The target is a bacterial mRNA interferase toxin of the RelE/StbE family, part of a type II toxin-antitoxin system. Its sequence is: MIIHVHRRFKKRYVKLSPFLREKIDRVIMLFEQTPFAPSLCNHALVGALKDKRAISVTSDIRIIYEMEGEHAVVLFLDVGRHGQVYK

The site combines the toxin's N-terminal strand, neighbouring strand residues and an adjoining helical surface. The binder is a 116-residue nanobody (VHH) that starts as: QVQLQESGGGLVQAGGSLRLSCVASGRTSDDLTIVWFRQAPGKERKFVAAINFVLTQYAESVKGRFTISRDNAKNTVHLQMNSLKPEDTAVYYCHSRDYSTGRDYWGKGTQVTVSS

Backbone model:
């Protein structure tokens, strides 16, 4: 699995607290090893975000991503609160 | 456009070290994901290491021996290769993808040869 990061993900990541950034980093490490680990709540999105997926960092913080070749290549598109990233 | 140029390849004895560089030029103030691949003669191109804003990644065969790093002031990514083995012999390529256009960028490659 090769992970790429979109500029929007970076822009939102740097505005989050150090605590949330550390938690995001740990979630990404878990995702790299086990993308469907139960705690990630990994699921496909619908509607305008068709073909994208989400994983959970906290109860309200999500990472939005897309993939190629069954997670051979992953692009982290966005991170933030549920209402912020599903727009 | 992004242009990538590798340097730092050469001939080294087993157990030795080399430092590769990938210089990115053209438009980019973004945090590019830079990926190193290698291709031995008659074999498929294989992942070696990647660096982005969040993390570094390594192929299992190089973990603990290779270190990827970035010098943003020079738009340069380095691959420090220690404890080299003959099986590390390959052409090393750096790669990036612009996700706004879907374009892939490849360097021309730099040869690394590790003698026993």
């Amino acid at each position: 699995m090769i992970i790429h990061v979109h500029r929007r993900f970076k822009k939102r990541y740097v505005k989050l607290s150090p605590f949330l950034r550390e938690k995001i980093d740990r979630v990404i490490m878990l995702f790299e090893q086990t993308p469907f680990a139960p705690s990630l709540c990994n699921h496909a999105l619908v509607g305008a975000l068709k073909d994208k997926r989400a994983i959970s960092v906290t109860s309200d913080i999500r990472i939005i991503y897309e993939m190629e070749g069954e997670h051979a290549v992953v692009l982290f598109l966005d991170v933030g609160r549920h209402g912020q990233v599903y727009k | 456009q992004v242009q990538l140029q590798e340097s730092g390849g050469g001939l080294v004895q087993a157990g030795g070290s080399l430092r590769l560089s990938c210089v990115a030029s053209g438009r980019t103030s973004d945090d590019l994901t830079i990926v190193w691949f290698r291709q031995a003669p008659g074999k498929e191109r294989k992942f070696v290491a990647a660096i982005n804003f969040v993390l570094t990644q390594y192929a299992e065969s190089v973990k603990g021996r290779f270190t990827i790093s970035r010098d943003n002031a020079k738009n340069t990514v380095h691959l420090q290769m220690n404890s080299l083995k003959p099986e590390d012999t390959a052409v090393y390529y750096c790669h990036s993808r612009d996700y706004s256009t879907g374009r892939d960028y490849w360097g021309k490659g730099t040869q690394v040869t590790v003698s026993s």

Numbering runs sequentially along each chain and follows no antibody scheme. Every structure and binding outcome here comes from computation, and none from experiment.

In the starting design, CDR2 residues N52 and Q57 hydrogen bond to the backbone of the target's first strand, while binder F53, V54 and L55 rest against the helices. Binder T33 and Y99 meet target H4, and framework residue F47 covers target I2. Salt bridges join binder D30 to target R7 and binder R97 to target E68. This design is the current lead at the outset, and all mutations are in the binder.

The first design changes N to G at position 52 and L to T at position 55, and predicted affinity falls sharply. In the current lead, N52 hydrogen bonds to the backbone of target I3 and touches target V5, while L55 lies against target I3 and I28. Glycine has no side chain and threonine offers less nonpolar surface, so both may loosen CDR2. The variant cannot be placed reliably on the target, which leaves its contacts unknown.

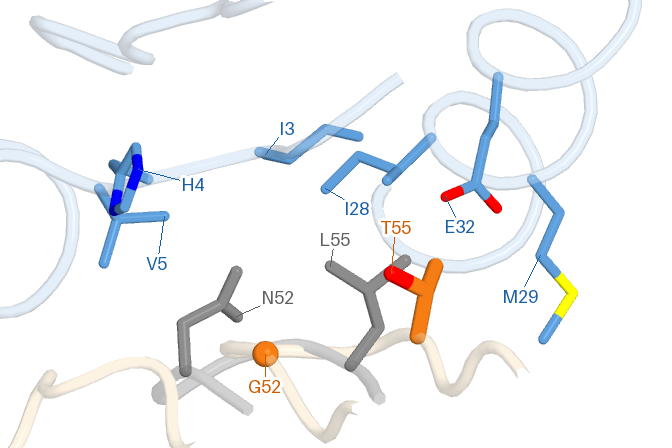
N to G at position 52 and L to T at position 55 near target I3, V5 and I28, with old side chains gray, new ones orange and target residues blue. Each close-up shows one of several predicted models, with close polar atoms joined by dashes; a bond that most other predictions lack is treated as absent in the text.

With F to D at position 53 and L to R at position 55, the nanobody ranks far lower. Binder F53 normally leans on target K10 and Y13, close to the nonpolar contacts of binder L55. No dependable complex emerges, plausibly because charged groups are costly to bury on this largely greasy surface.

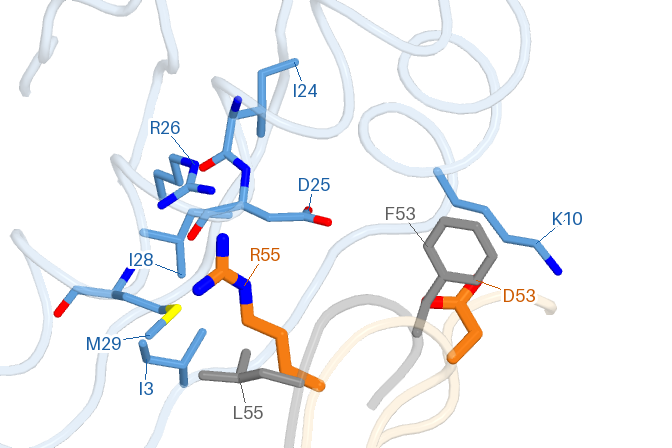
F to D at position 53 and L to R at position 55, overlaid on the earlier pose, with target I3, K10 and I28.

A design with Q to G at position 57 and Y to K at position 99 is predicted to bind much more weakly. Binder Q57 hydrogen bonds to the backbone of target M1 and I3 and also to target E32. In CDR3, Y99 hydrogen bonds to target H4 and sits against target H4 and L75. Losing the amide and the ring probably weakens both spots, though the variant's placement is uncertain.

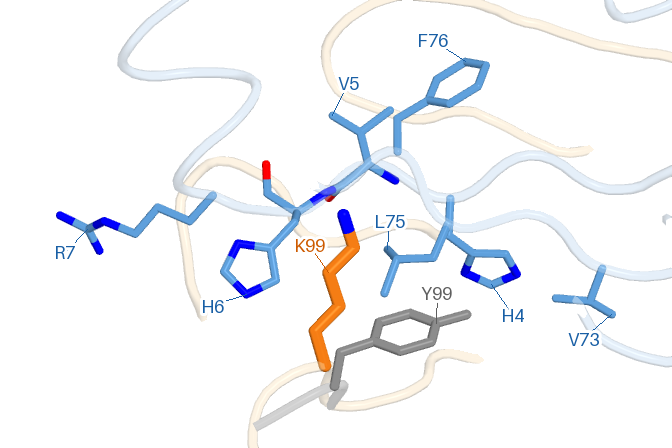
Y to K at position 99, overlaid on the earlier pose, with target H4, H6 and L75.

Changing F to N at position 53 and Y to V at position 99 makes predicted affinity fall steeply. The mutations remove the rings that cover target K10 and Y13 on one side and target H4 and L75 on the other. The shorter replacements may fill those spaces poorly, but there is no trustworthy model of their contacts.

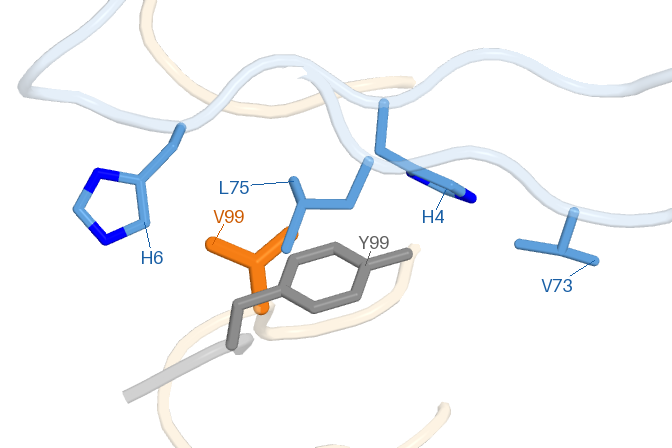
Y to V at position 99 beside target H4, H6, V73 and L75.

Next come V to L at position 35 and N to D at position 52, and the design ranks far lower. Binder V35 only grazes target I2 and H4. Aspartate keeps the shape of N52 but adds a charge and cannot donate a hydrogen bond, which may suit the backbone of target I3 badly. The binding geometry is unresolved, and either mutation could be responsible.

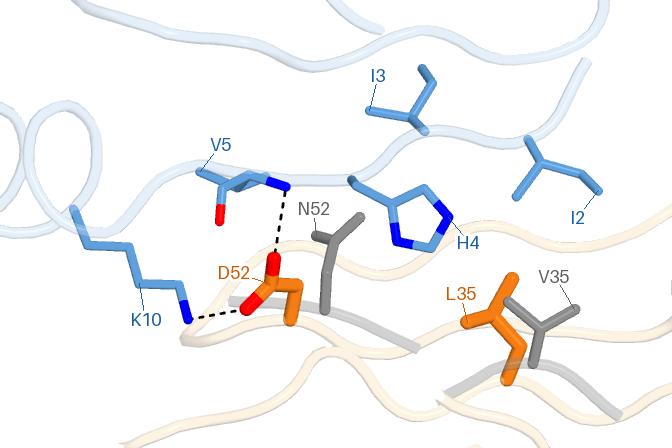
V to L at position 35 and N to D at position 52 along target I2, I3, H4 and V5.

Combining D to W at position 31 with V to Y at position 54 gives a nanobody predicted to bind far more weakly. Binder D31 makes only glancing contact with target V5, while V54 sits against target I28. Both replacements are much bulkier, so crowding is a reasonable guess, although no reliable structure shows it.

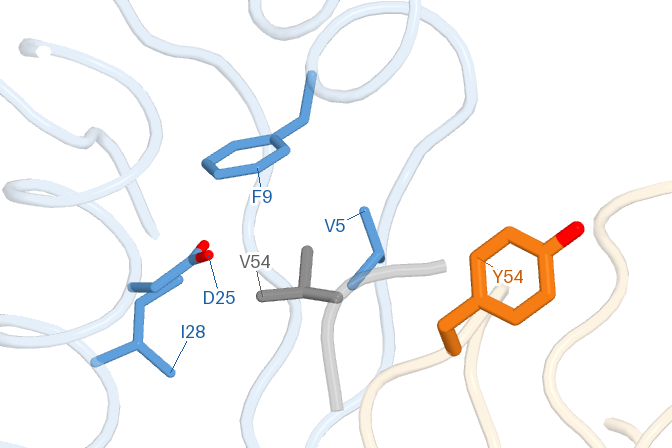
V to Y at position 54, overlaid on the earlier pose, among target V5, F9, D25 and I28.

After N to L at position 52 and R to K at position 97, predicted affinity falls a long way. Leucine's side chain cannot hydrogen bond to the backbone of target I3. Lysine keeps the charge that pairs with target E68, but has a shorter reach than arginine. With the complex poorly defined, it is unclear whether that salt bridge survives.

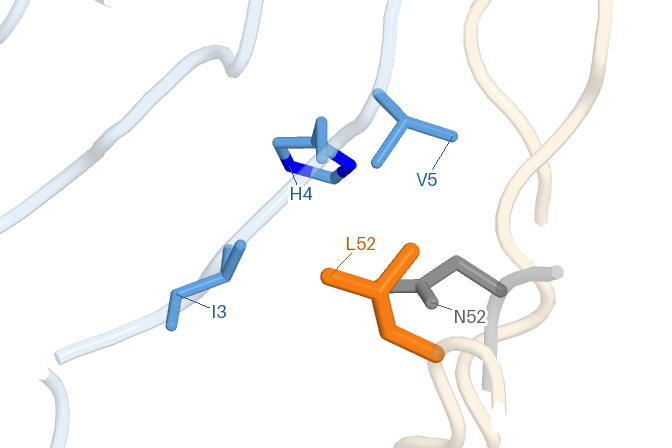
N to L at position 52 next to target I3, H4 and V5.

The CDR1 mutations T to S at position 33 and V to L at position 35 produce a design that ranks much lower. Binder T33 presses on target H4 and hydrogen bonds to the backbone of target V5, whereas S33 hardly reaches either. The larger L35 does settle against target H4, but binder L55 loses its contact with target I3. The added contact apparently fails to make up for a looser fit along the strand.

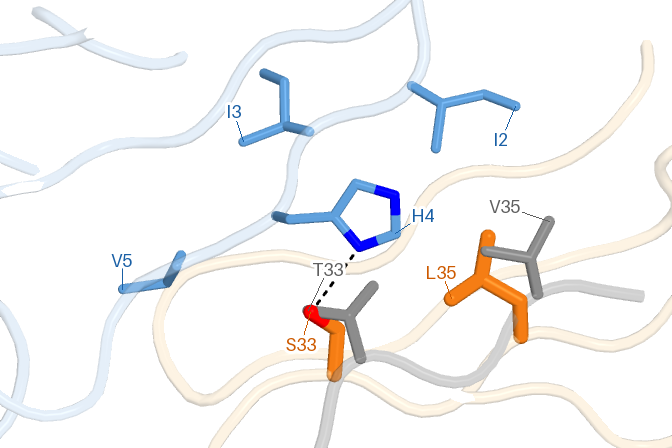
T to S at position 33 and V to L at position 35 with target I2, I3, H4 and V5.

With N to Q at position 52 and V to A at position 54, the binder is predicted to bind much more weakly. Glutamine carries its amide a carbon farther out, perhaps beyond a good position for the backbone of target I3, and alanine offers less surface to target I28. The model settles on no clear arrangement that could confirm either idea.

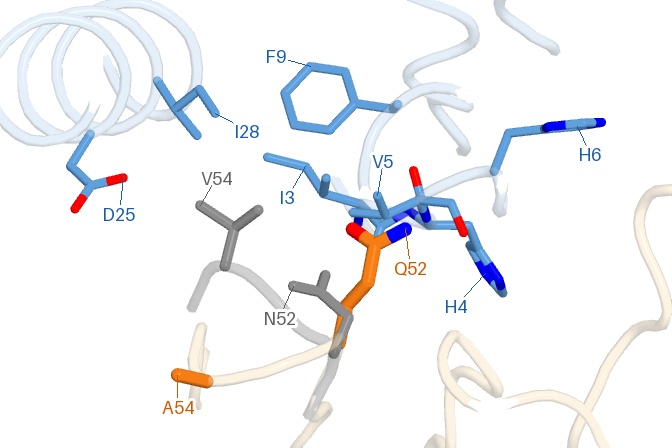
N to Q at position 52 and V to A at position 54, overlaid on the earlier pose, with target I3, V5 and I28.

Pairing N to Q at position 52 with R to T at position 97 also ranks far lower. Besides lengthening the amide beside target I3, this removes the positive partner of target E68. Both changes could cost polar contacts, though the variant's position is again uncertain. The starting design remains the current lead.

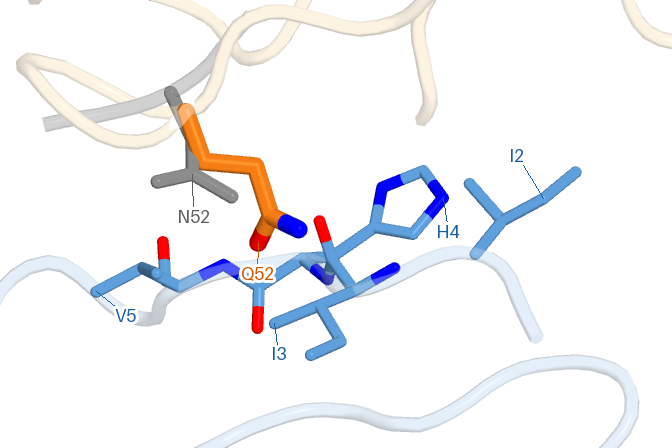
N to Q at position 52, overlaid on the earlier pose, beside target I2, I3, H4 and V5.

The next design changes Y to H at position 99 and S to D at position 100, and predicted affinity rises. Binder H99 does what tyrosine did, hydrogen bonding to target H4 and resting against target H4 and L75. Binder S100 has no lasting contact, but D100 hydrogen bonds to target H6 and forms a salt bridge with target R7. An acid beside this basic patch is a plausible source of the gain, although the mutations are not tested apart. Both carry forward in the current lead.

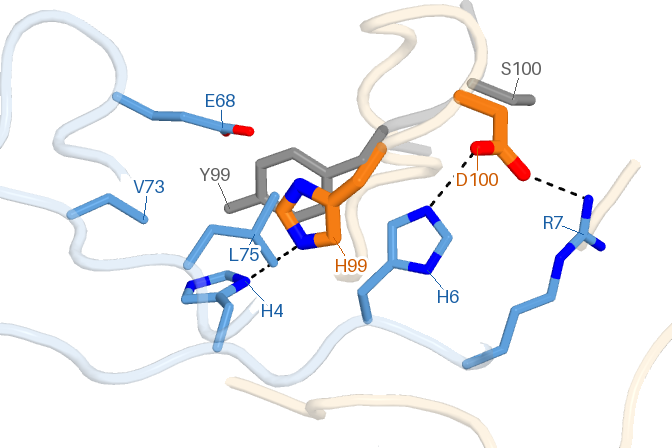
Y to H at position 99 and S to D at position 100 with target H4, H6, R7 and L75.

Adding T to M at position 33 and R to L at position 97 yields a design predicted to bind far more weakly. Methionine is longer than threonine and lacks its hydroxyl, a likely mismatch beside the backbone of target V5. Leucine cannot form a salt bridge with target E68. No credible complex is available to show where either ends up.

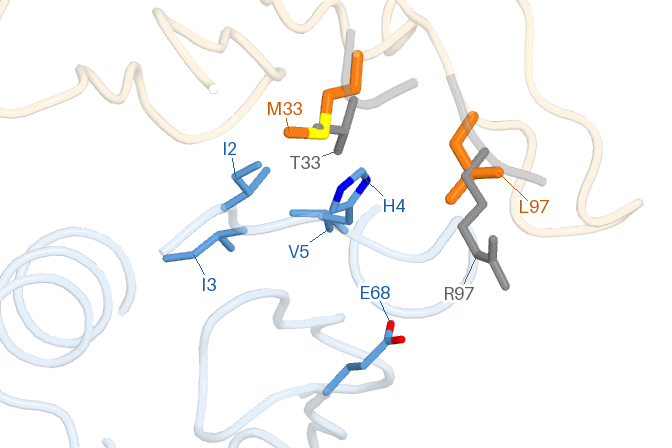
T to M at position 33 and R to L at position 97 with target H4, V5 and E68.

With F to I at position 53 and L to I at position 55, the nanobody is predicted to bind more tightly. In the current lead, F53 touches target V5, F9, K10 and Y13. The smaller I53 keeps only target K10 and Y13, but its neighbour V54 now reaches target F9 and Y13. Binder I55 retains target I3 and I28 and extends to target M29 and E32. The branched side chains seem to let the whole loop nestle better against the helices, and both join the current lead.

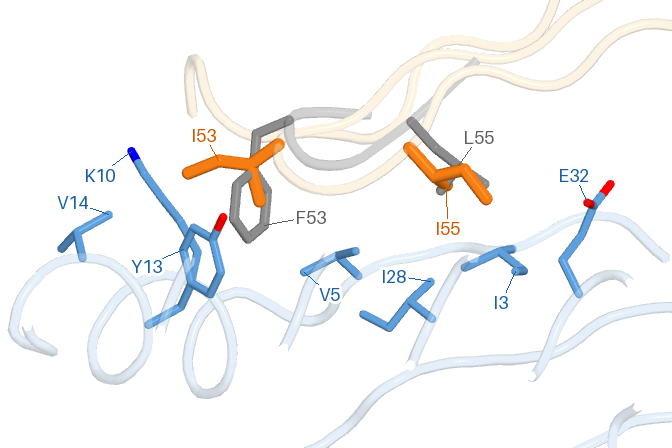
F to I at position 53 and L to I at position 55 with target I3, K10, Y13, I28 and E32.

Changing V to Y at position 54 and R to K at position 97 makes predicted affinity fall sharply. Binder V54 now sits among target F9, Y13 and I28, where tyrosine may be too large, and lysine may meet target E68 less well than arginine. The variant has no well-defined fit, so the causes stay uncertain.

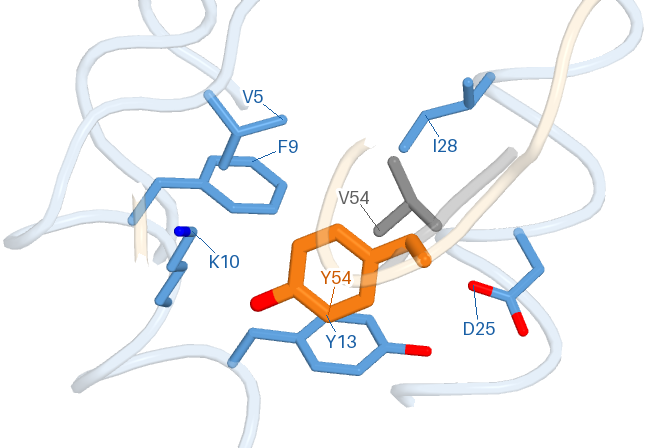
V to Y at position 54 among target F9, Y13 and I28.

A design with T to S at position 33 and V to K at position 54 ranks far below the current lead. Serine lacks the methyl group that probably helps T33 fit against target H4, and lysine brings a long, charged chain to the nonpolar cluster of target F9, Y13 and I28. The new contacts cannot be modelled with confidence.

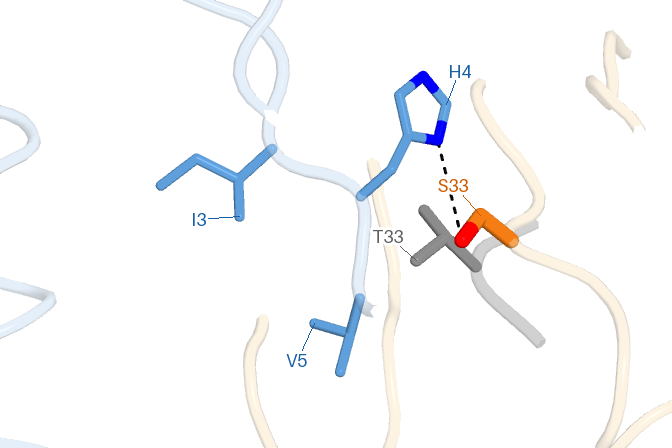
T to S at position 33 beside target I3, H4 and V5.

Mutating S to I at position 29 and V to F at position 54 gives a binder predicted to bind much more weakly. Position 29 makes no consistent target contact before or after. Binder F54 keeps target F9, Y13 and I28 and adds target V5, but binder I53 loses target Y13 and binder I55 loses target I28. The ring appears to gain its own contact by displacing its neighbours.

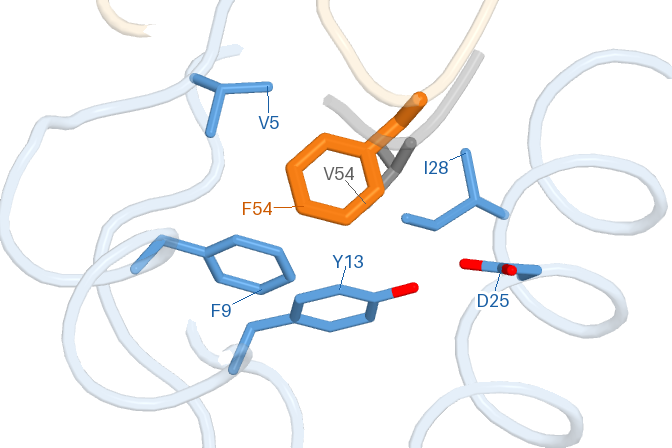
V to F at position 54 with target V5, F9, Y13 and I28.

The best design overall carries F to I at position 53, L to I at position 55, Y to H at position 99 and S to D at position 100. It ranks far higher than the start, and its interface is predicted with confidence. Its sequence is: QVQLQESGGGLVQAGGSLRLSCVASGRTSDDLTIVWFRQAPGKERKFVAAINIVITQYAESVKGRFTISRDNAKNTVHLQMNSLKPEDTAVYYCHSRDHDTGRDYWGKGTQVTVSS

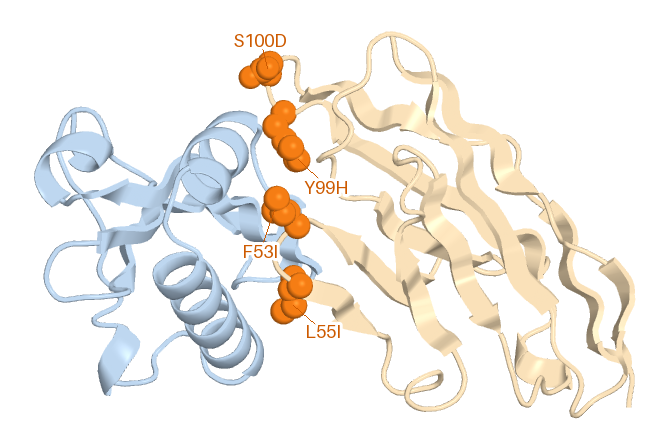
The whole final complex, with the target pale blue, the binder pale orange and the side chains that differ from the start as orange spheres.

The predictions favor a binder that hydrogen bonds to the target's first strand and lays compact nonpolar side chains on the helices. Because every design changes a pair of residues, preferences at single positions are inferences. Along the strand, the favored residues are binder T33, N52 and Q57, polar side chains that reach the backbone of target V5, I3 and M1, with framework F37 and F47 covering target I2. On the helices, branched I53, V54 and I55 spread across target F9, K10, Y13, I28, M29 and E32. In CDR3, the predictions favor arginine at position 97 opposite target E68, a ring such as histidine at position 99 against target H4 and L75, and an acid at position 100 beside target H6 and R7.

They disfavor charged or polar replacements at binder positions 53 to 55, and aromatic bulk at position 54. Every design that replaces binder T33, N52, V54, Q57 or R97 ranks far lower, even when the substitute is chemically similar, so the predictions favor leaving those residues in place.